The target is a TonB C-terminal domain-containing protein from Tenacibaculum.

Target sequence: MKKTFLFLFMAFITTGIISQEKNDDKENNIKTINFVDGNSEDVPFTLIDKVPVFPGCEKYETNSKKKYCLNQMMLQHIAKNFNINIADGLKTLSPGRKKIYLEFKIGKNGHVEDISAKAPHEKLKEEAIRVAKLLPVMIPGSHKNKNVRVGYTLPIAFNVE

Starting minibinder sequence: MEEILRLVREFEDFYEEQVREHGPVTYEGIDAVVDAFMERVRRERRGRPLSAFEEALLEVMAFHTALEKVALAQQ

In silico complex, binder last:
Amino acid sequence: MKKTFLFLFMAFITTGIISQEKNDDKENNIKTINFVDGNSEDVPFTLIDKVPVFPGCEKYETNSKKKYCLNQMMLQHIAKNFNINIADGLKTLSPGRKKIYLEFKIGKNGHVEDISAKAPHEKLKEEAIRVAKLLPVMIPGSHKNKNVRVGYTLPIAFNVE
Amino acid sequence: MEEILRLVREFEDFYEEQVREHGPVTYEGIDAVVDAFMERVRRERRGRPLSAFEEALLEVMAFHTALEKVALAQQ
């Protein structure tokens, strides 16, 4: 059951990444998280000098290993806290592979903020947001030797039967 | 850890090959490129497959890599 749940997280959704020229397009919000349109100190996770450090990842010496550990801990957090059985009770949700995009900022003080999600059902969106609110305080990320807000996107895939 | 990081580096090479063969990757195309890589990994590792969690982690990290590359190409 847990193994099947984790396997279902592996399927990504192409449509949730398309954040294009039009900011109103719901399927394109991901790419609009960059330094140009937001707080001048906001930096995407994929481009930051020093990633935020998730509790337990302090033991790793390099940014590459800290980044690996952060992604690992995010997935473990989802696996532990996300109630996938919600999907089984949603009669308006068609069978097949579904994807949730969970987006948030890790603030200059390491607190998670500005949580949003795109999901194929409102109940799944609410659950993703609830789970993100359970994330621990982290050591904040830094860019050019300054603590910055860091945007992070976590795609979550699962199957509906 | 080291095996997943190695596979992420393999994805970087795979991504650049896709660009050479099919042209620039768009934001819409990211999942297709990641999916193709994950299918290759599964085929090559039938004798010693990644765990479900390892697959999820590799897929997230490949996704972030592709997102970075698309963003940088469009600056």
């Amino acid at each position: 059951m847990k193994k099947t749940f984790l396997f279902l997280f592996m399927a990504f959704i192409t449509t949730g990444i398309i954040s294009q020229e039009k900011n109103d397009d719901k399927e394109n919000n991901i790419k609009t998280i960059n330094f140009v349109d937001g707080n001048s100190e906001d930096v995407p996770f994929t481009l930051i000098d020093k990633v935020p450090v998730f509790p337990g990842c302090e033991k790793y010496e390099t940014n590459s290993k800290k980044k690996y550990c952060l992604n690992q801990m995010m997935l473990q957090h989802i696996a532990k806290n996300f109630n996938i059985n919600i999907a089984d009770g949603l009669k308006t949700l068609s069978p097949g592979r579904k994807k949730i995009y969970l987006e948030f900022k890790i603030g200059k003080n390491g607190h998670v903020e500005d949580i949003s999600a795109k999901a194929p059902h409102e109940k799944l969106k609410e659950e993703a947001i609830r789970v993100a609110k359970l994330l621990p305080v982290m050591i904040p990320g830094s860019h050019k030797n300054k603590n910055v807000r860091v945007g992070y996107t976590l795609p979550i895939a699962f199957n509906v039967e | 850890m080291e095996e997943i990081l190695r596979l992420v580096r393999e994805f970087e090479d795979f991504y650049e090959e896709q660009v050479r063969e099919h042209g620039p990757v768009t934001y819409e195309g990211i999942d297709a490129v990641v999916d193709a890589f994950m299918e290759r990994v599964r085929r090559e590792r039938r004798g010693r497959p990644l765990s479900a969690f390892e697959e999820a982690l590799l897929e997230v990290m490949a996704f972030h890599t592709a997102l970075e590359k698309v963003a940088l190409a469009q600056q």

All structures and binding effects described here are computed predictions, not measurements.

## Candidate 1: positions 52 and 53

We begin in the binder's third helix, with A to Q at position 52 and F to Y at position 53. A52 only grazes target F7, while F53 lies against target Q72, L75 and Q76.

Predicted affinity decreases, so the starting sequence remains the best design so far. Q52 finds no stable partner, and Y53 keeps only target Q76. The added hydroxyl may suit the surface around target L75 poorly, though either substitution could be responsible.

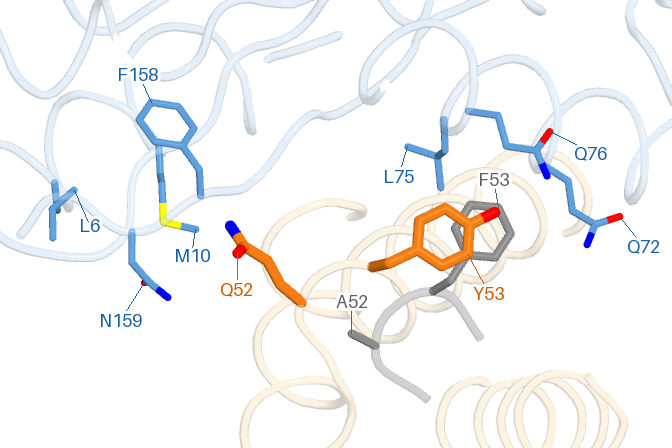
F to Y at position 53 and A to Q at 52 near target Q72, L75 and Q76, with old side chains gray, new ones orange and target residues blue. Here and below, any dashes link polar atoms that lie close in one sampled model; the text follows the consensus of the predictions, so the two can differ.

## Candidate 2: position 56

The substitution is A to P at position 56, where the third helix brushes target L75.

Predicted affinity is essentially unchanged, and without a gain a substitution is not carried forward. The binder shifts, but P56 makes the same light contact. Proline usually strains a helix; it may be tolerated here because it sits near the helix's beginning.

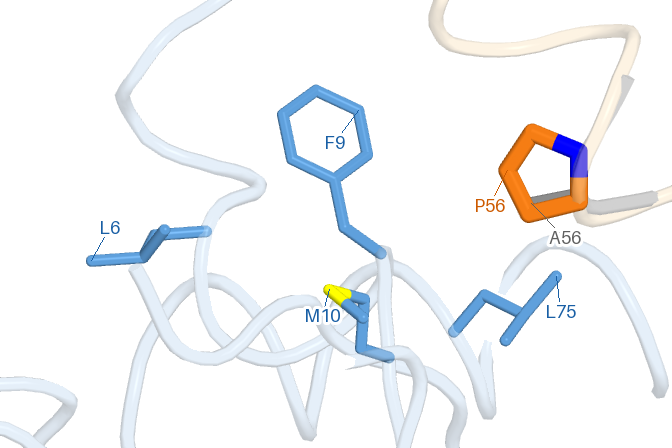
A to P at position 56, beside target L75.

## Candidate 3: positions 1 and 68

This candidate pairs M to F at position 1 with E to P at position 68. The terminal M1 rests on target Y60, K65 and Y68, and the third helix's E68 on target T46 and L47.

The pair decreases predicted affinity and is dropped. F1 loses target Y60, and binder P68 and L72 both lose target L47. A proline this deep in the helix could distort it, but its effect cannot be separated from the phenylalanine's.

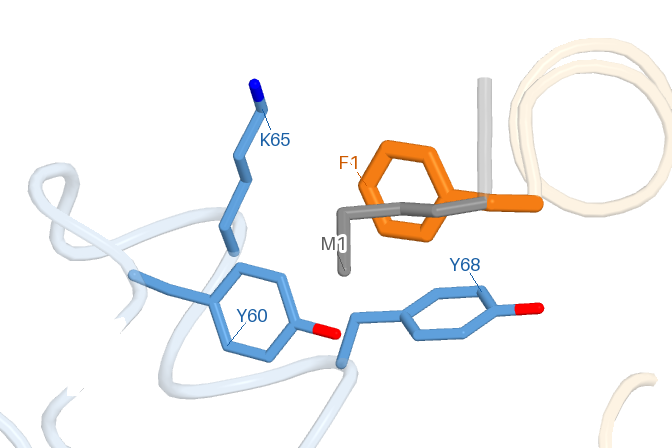
M to F at position 1, with target Y60, K65 and Y68.

## Candidate 4: positions 5 and 60

Next come L to V at position 5 and V to G at position 60. L5, in the first helix, touches target Y68; V60, in the third, sits against target L75 and L154.

Predicted affinity decreases sharply. V5 still reaches target Y68, but G60 leaves both leucines and merely skims target P155. Glycine is the likelier cause, since it removes a hydrophobic contact and also tends to loosen a helix.

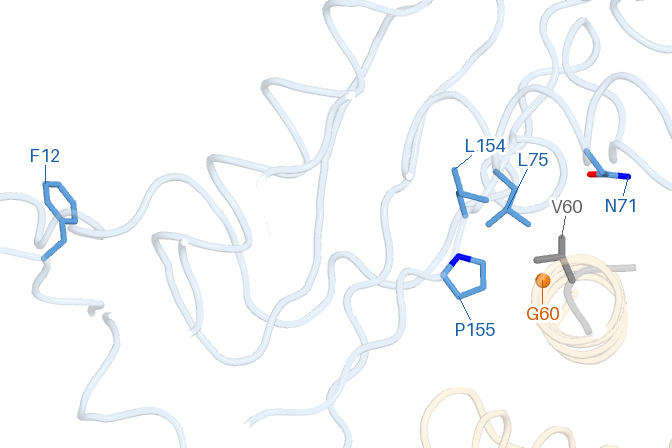
V to G at position 60, with target L75, L154 and P155.

## Candidate 5: positions 63 and 64

Two third-helix neighbours change, F to M at position 63 and H to S at position 64. F63 contacts target F12, Y101 and P155. H64 meets target F45, T46 and Y152 and hydrogen-bonds to the backbone of target T153.

The result is a decrease in predicted affinity. M63 retains only target Y101, and S64, probably too short, loses the backbone bond. A new salt bridge from binder E68 to target K67 apparently cannot compensate.

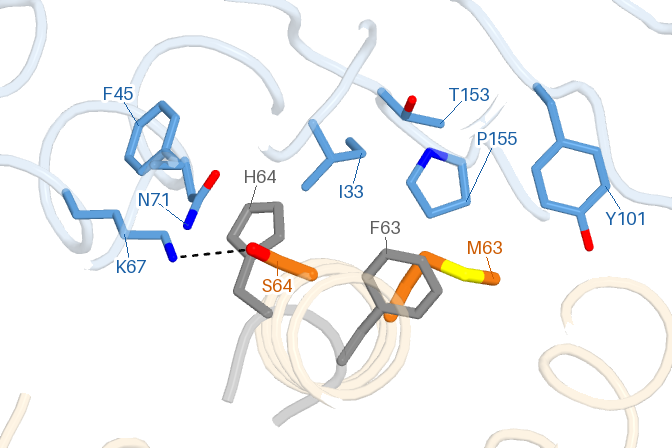
F to M at position 63 and H to S at 64, with target F45, Y101, T153 and P155.

## Candidate 6: positions 28 and 31

The second helix receives E to V at position 28 and D to N at position 31. E28 has no lasting target contact, while D31 forms a salt bridge with target K99 and a hydrogen bond with target Y101.

Predicted affinity holds about level, and neither substitution is kept. V28 stays off the target, and N31 preserves the hydrogen bond without the salt bridge, suggesting that this charge pair contributes little.

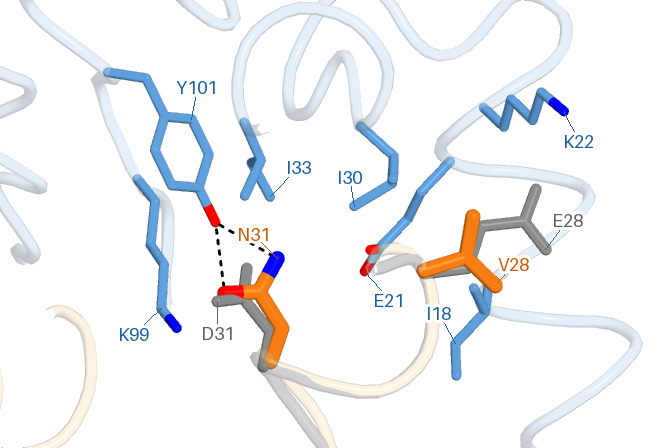
D to N at position 31 and E to V at 28 near target K99 and Y101, with the old binder laid onto the new pose.

## Candidate 7: positions 63 and 64

Here we have F to L at position 63 and H to I at position 64. These replace the ring that meets target F12, Y101 and P155 and the histidine bonded to the backbone of target T153.

There is a large decrease in predicted affinity. L63 holds only target P155, I64 makes glancing contacts, and binder V60 slips off target L154. Isoleucine's side chain cannot hydrogen-bond, which plausibly compounds the loss of the ring.

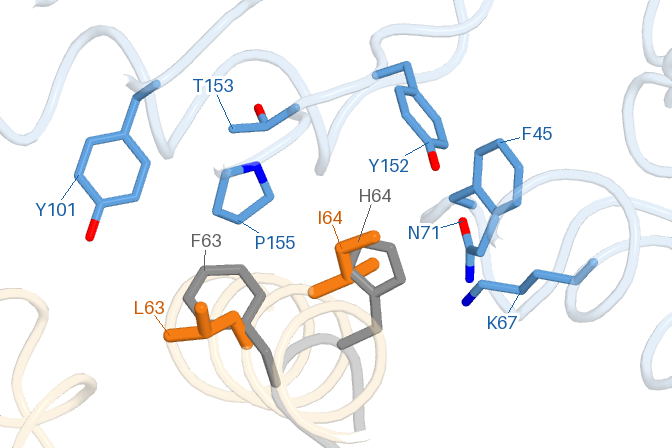
F to L at position 63 and H to I at 64, with target Y101, Y152, T153 and P155.

## Candidate 8: position 63

A lone substitution, F to S at position 63, changes the side chain lying on target F12, Y101 and P155.

Predicted affinity decreases. S63 makes no persistent contact, and the binder shifts. With binder H64 left in place, this shows that the phenylalanine matters to the prediction in its own right, probably by covering the target's tyrosine and proline rings.

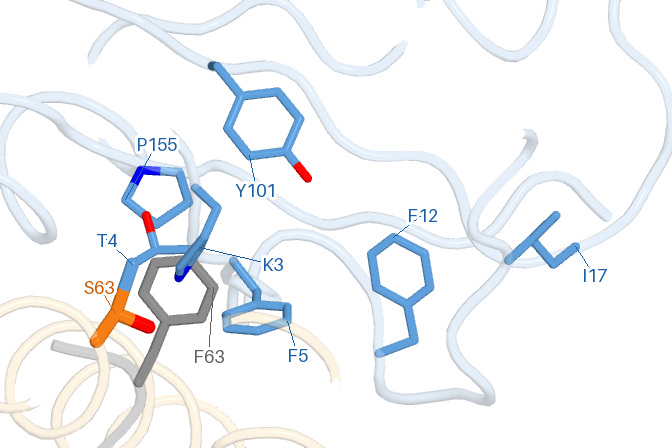
F to S at position 63, with target F12, Y101 and P155.

## Candidate 9: position 57

The substitution is L to A at position 57. This third-helix leucine nestles among Y68, N71, Q72 and L75 on a target helix.

Predicted affinity decreases steeply. A57 hardly reaches target Y68, Q72 and L75, although binder A56 settles onto L75 as the pose adjusts. The leucine seems to act as a knob between the target's side chains, filling space that a methyl group cannot.

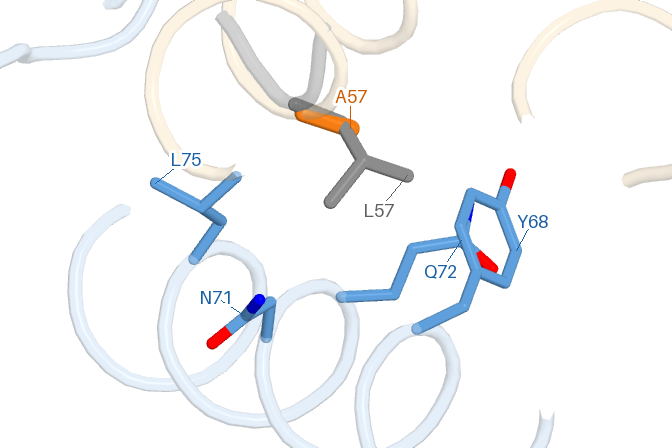
L to A at position 57, with target Y68, N71, Q72 and L75.

## Candidate 10: positions 55 and 56

Early in the third helix come E to D at position 55 and A to G at position 56. E55 has no regular partner, and A56 lightly touches target L75.

Predicted affinity scarcely moves, so the starting sequence still stands. D55 remains free and G56 still grazes that leucine, while binder F63 gains target T153 and binder E68 loses target L47. Neither replaced side chain appears to contribute much.

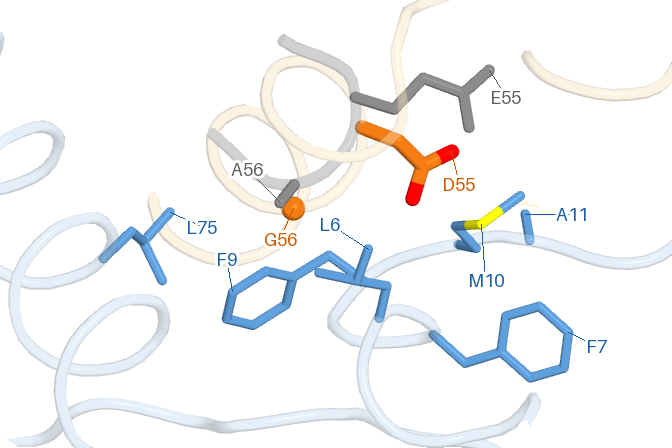
A to G at position 56 and E to D at 55, with target F9, M10 and L75.

## Candidate 11: positions 34 and 56

This candidate combines V to A at position 34, in the second helix, with A to Q at position 56. V34 makes no consistent target contact, and A56 just reaches target L75.

Predicted affinity increases, making this the best design so far, and both substitutions carry forward. A34 stays clear of the target, while Q56 brushes target L75 and A157. In the shifted pose, binder D35 forms a salt bridge with target R97 and binder F63 meets target T153. The benefit may come from this reseating, as the new side chains' own contacts explain little, and neither can be credited alone.

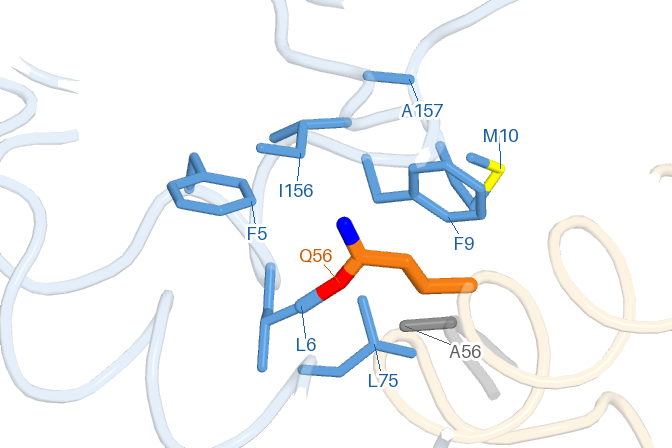
A to Q at position 56, with target L75 and A157.

## Candidate 12: positions 4 and 57

The substitutions are I to R at position 4 and L to I at position 57. I4, in the first helix, leans on target Y68, which binder L57 also contacts along with target N71, Q72 and L75.

Together they decrease predicted affinity and are discarded. R4 keeps its contact with target Y68 and adds a hydrogen bond, but I57 loses target N71. Isoleucine branches closer to the backbone and may fit less well, although the arginine could also carry a cost.

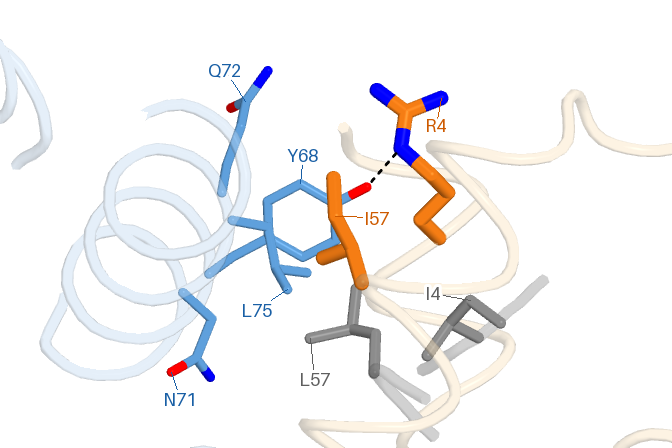
L to I at position 57 and I to R at 4, with target Y68, N71, Q72 and L75.

## Candidate 13: position 64

Now comes H to Q at position 64. In the best design so far, the histidine rests on target Y152 and hydrogen-bonds to the backbone of target T153.

Predicted affinity increases, and Q64 joins A34 and Q56 in the best design so far. The glutamine keeps the backbone bond and adds another to target N71. Binder L5 and L67 gain target S64 and T153 respectively, while binder L57 loses target Q72 and binder F63 loses target T153. The long, flexible amide probably helps by linking the target's helix and strand, which serine and isoleucine did not do.

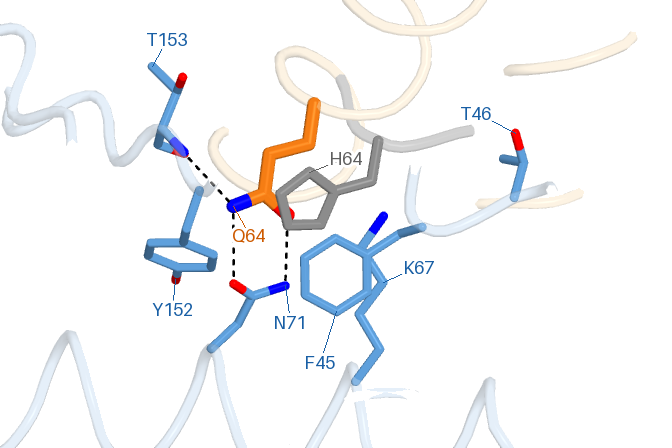
H to Q at position 64, with target N71, Y152 and T153.

## Candidate 14: positions 60 and 64

This candidate makes V to I at position 60 and Q to H at position 64. V60 now sits among target N71, L75, L154 and P155, and Q64 bonds to target N71 and T153.

Predicted affinity decreases markedly, so V60 and Q64 stay. H64 regains target Y152 but loses the bond to target N71, while I60 has the same partners as valine. The drop exceeds what undoing the previous gain would suggest, so the extra carbon may crowd the site, though the contacts do not show this.

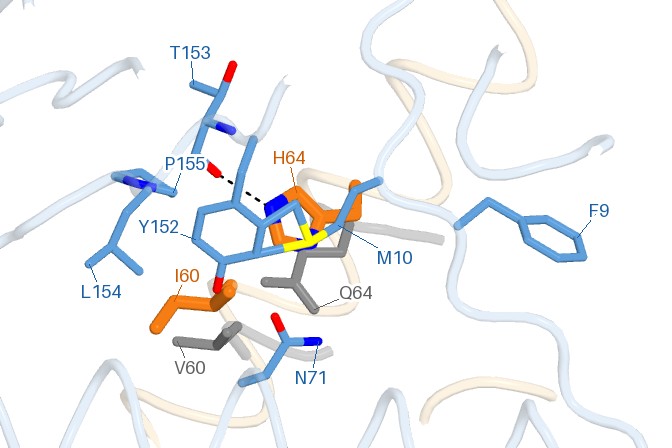
V to I at position 60 and Q to H at 64, with target N71, T153, L154 and P155.

## Candidate 15: position 71

Late in the third helix, A to Y at position 71 replaces a residue with no settled target contact.

Predicted affinity stays about the same, and the alanine is retained. Y71 does reach target P44, but this peripheral contact perhaps buries too little surface to matter.

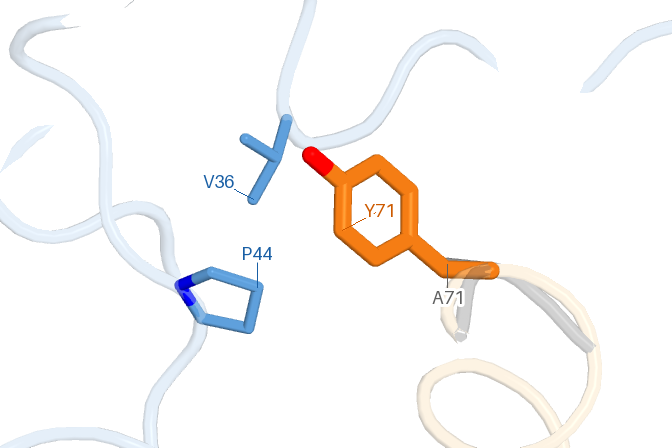
A to Y at position 71 near target V36 and P44, with the old binder laid onto the new pose.

## Candidate 16: positions 2 and 59

Two glutamates change, E to Y at position 2 and E to D at position 59. E2, in the first helix, forms a salt bridge with target K65; E59, in the third, pairs with target R97 and K99.

No clear change in predicted affinity follows, and both glutamates remain. Y2 lies against target K65 and hydrogen-bonds to it, D59 keeps only target R97, and binder L57 recovers target Q72. Either the lost salt bridges are worth little or the gains and losses cancel.

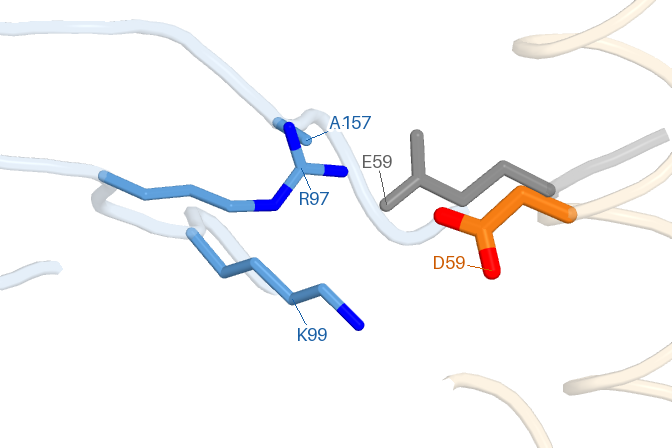
E to D at position 59, with target R97 and K99.

## Candidate 17: position 72

The substitution is L to Y at position 72, near the end of the third helix, where the leucine now only skims target T46 and L47.

Predicted affinity is effectively unaltered, so the leucine stays. Y72 makes no stable contact, which suggests there was little to lose here.

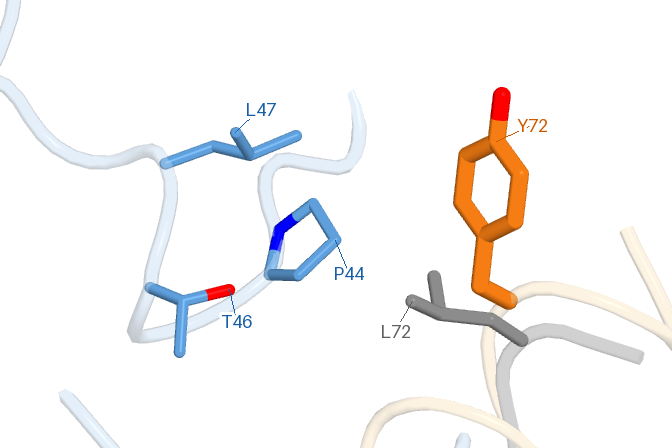
L to Y at position 72, with target P44, T46 and L47.

## Candidate 18: position 63

F to L at position 63 now appears by itself. In the best design so far, the ring lies against target Y101 and P155.

This decreases predicted affinity and is not kept. L63 touches target K99 and P155 but leaves target Y101, against which binder D31 also stops packing. Given the serine and methionine results, the site seems to prefer a broad aromatic face over hydrophobicity alone.

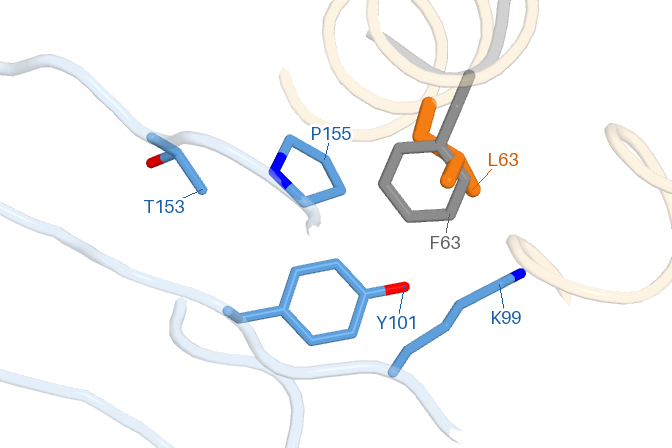
F to L at position 63, with target K99, Y101 and P155.

## Candidate 19: position 75

At the binder's C terminus, Q to T at position 75 changes a residue in faint contact with target T32.

Predicted affinity remains level, and the glutamine is kept. T75 has no steady partner, consistent with a terminus that contributes little.

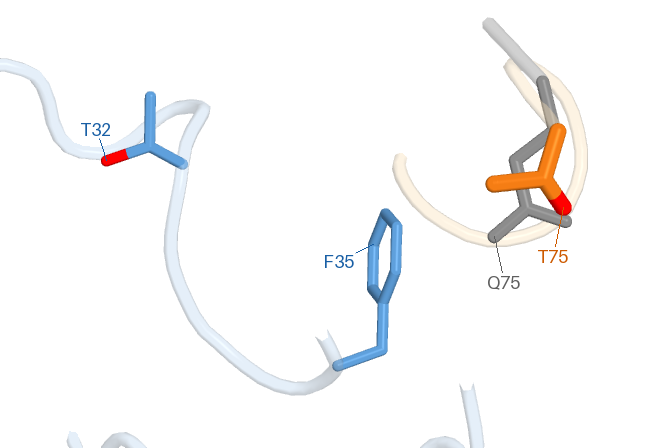
Q to T at position 75, with target T32 and F35.

## The overall best design

Candidate 13 is the best overall, carrying V to A at position 34, A to Q at position 56 and H to Q at position 64. Its predicted affinity is far higher than the starting design's, and its interface is modelled with confidence.

Final sequence: MEEILRLVREFEDFYEEQVREHGPVTYEGIDAVADAFMERVRRERRGRPLSAFEEQLLEVMAFQTALEKVALAQQ

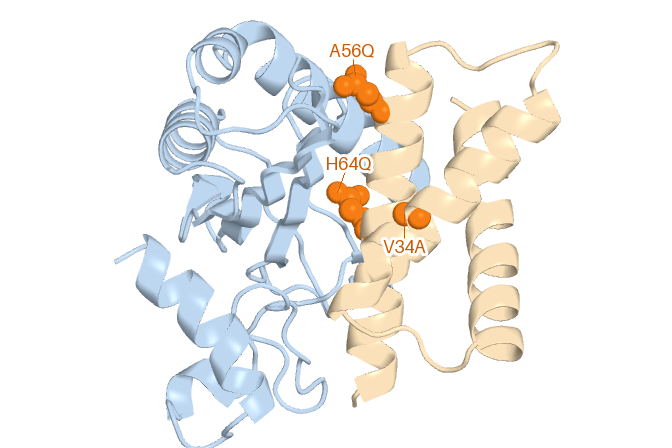
The whole final complex, with the target pale blue, the binder pale orange and side chains that differ from the start as orange spheres.

## What this target wants

The predictions favor a binder helix that spans the target's helix around Y68 to L75 and its strand around T153 to P155. Binder positions 57, 60, 63 and 64 appear to carry the interface. The preferred residues are leucine at 57, between target Y68, N71 and L75; a compact valine at 60, against target L75, L154 and P155; and aromatic phenylalanine at 63, over target Y101 and P155. Position 64 does best with glutamine, which hydrogen-bonds to both target N71 and the backbone of target T153.

Around this core, the predictions favor binder M1, F53 and the combination of A34 with Q56, though that evidence comes from paired substitutions. Acidic binder residues complement target K65, R97 and K99, but the salt bridges tested seem dispensable, and changes at binder positions 71, 72 and 75 make little difference.

The predictions argue against shrinking the leucine at 57 or removing the ring at 63. Less certainly, because other substitutions accompanied them, they also disfavor isoleucine at 57, glycine or isoleucine at 60, serine or isoleucine at 64, and proline at 68.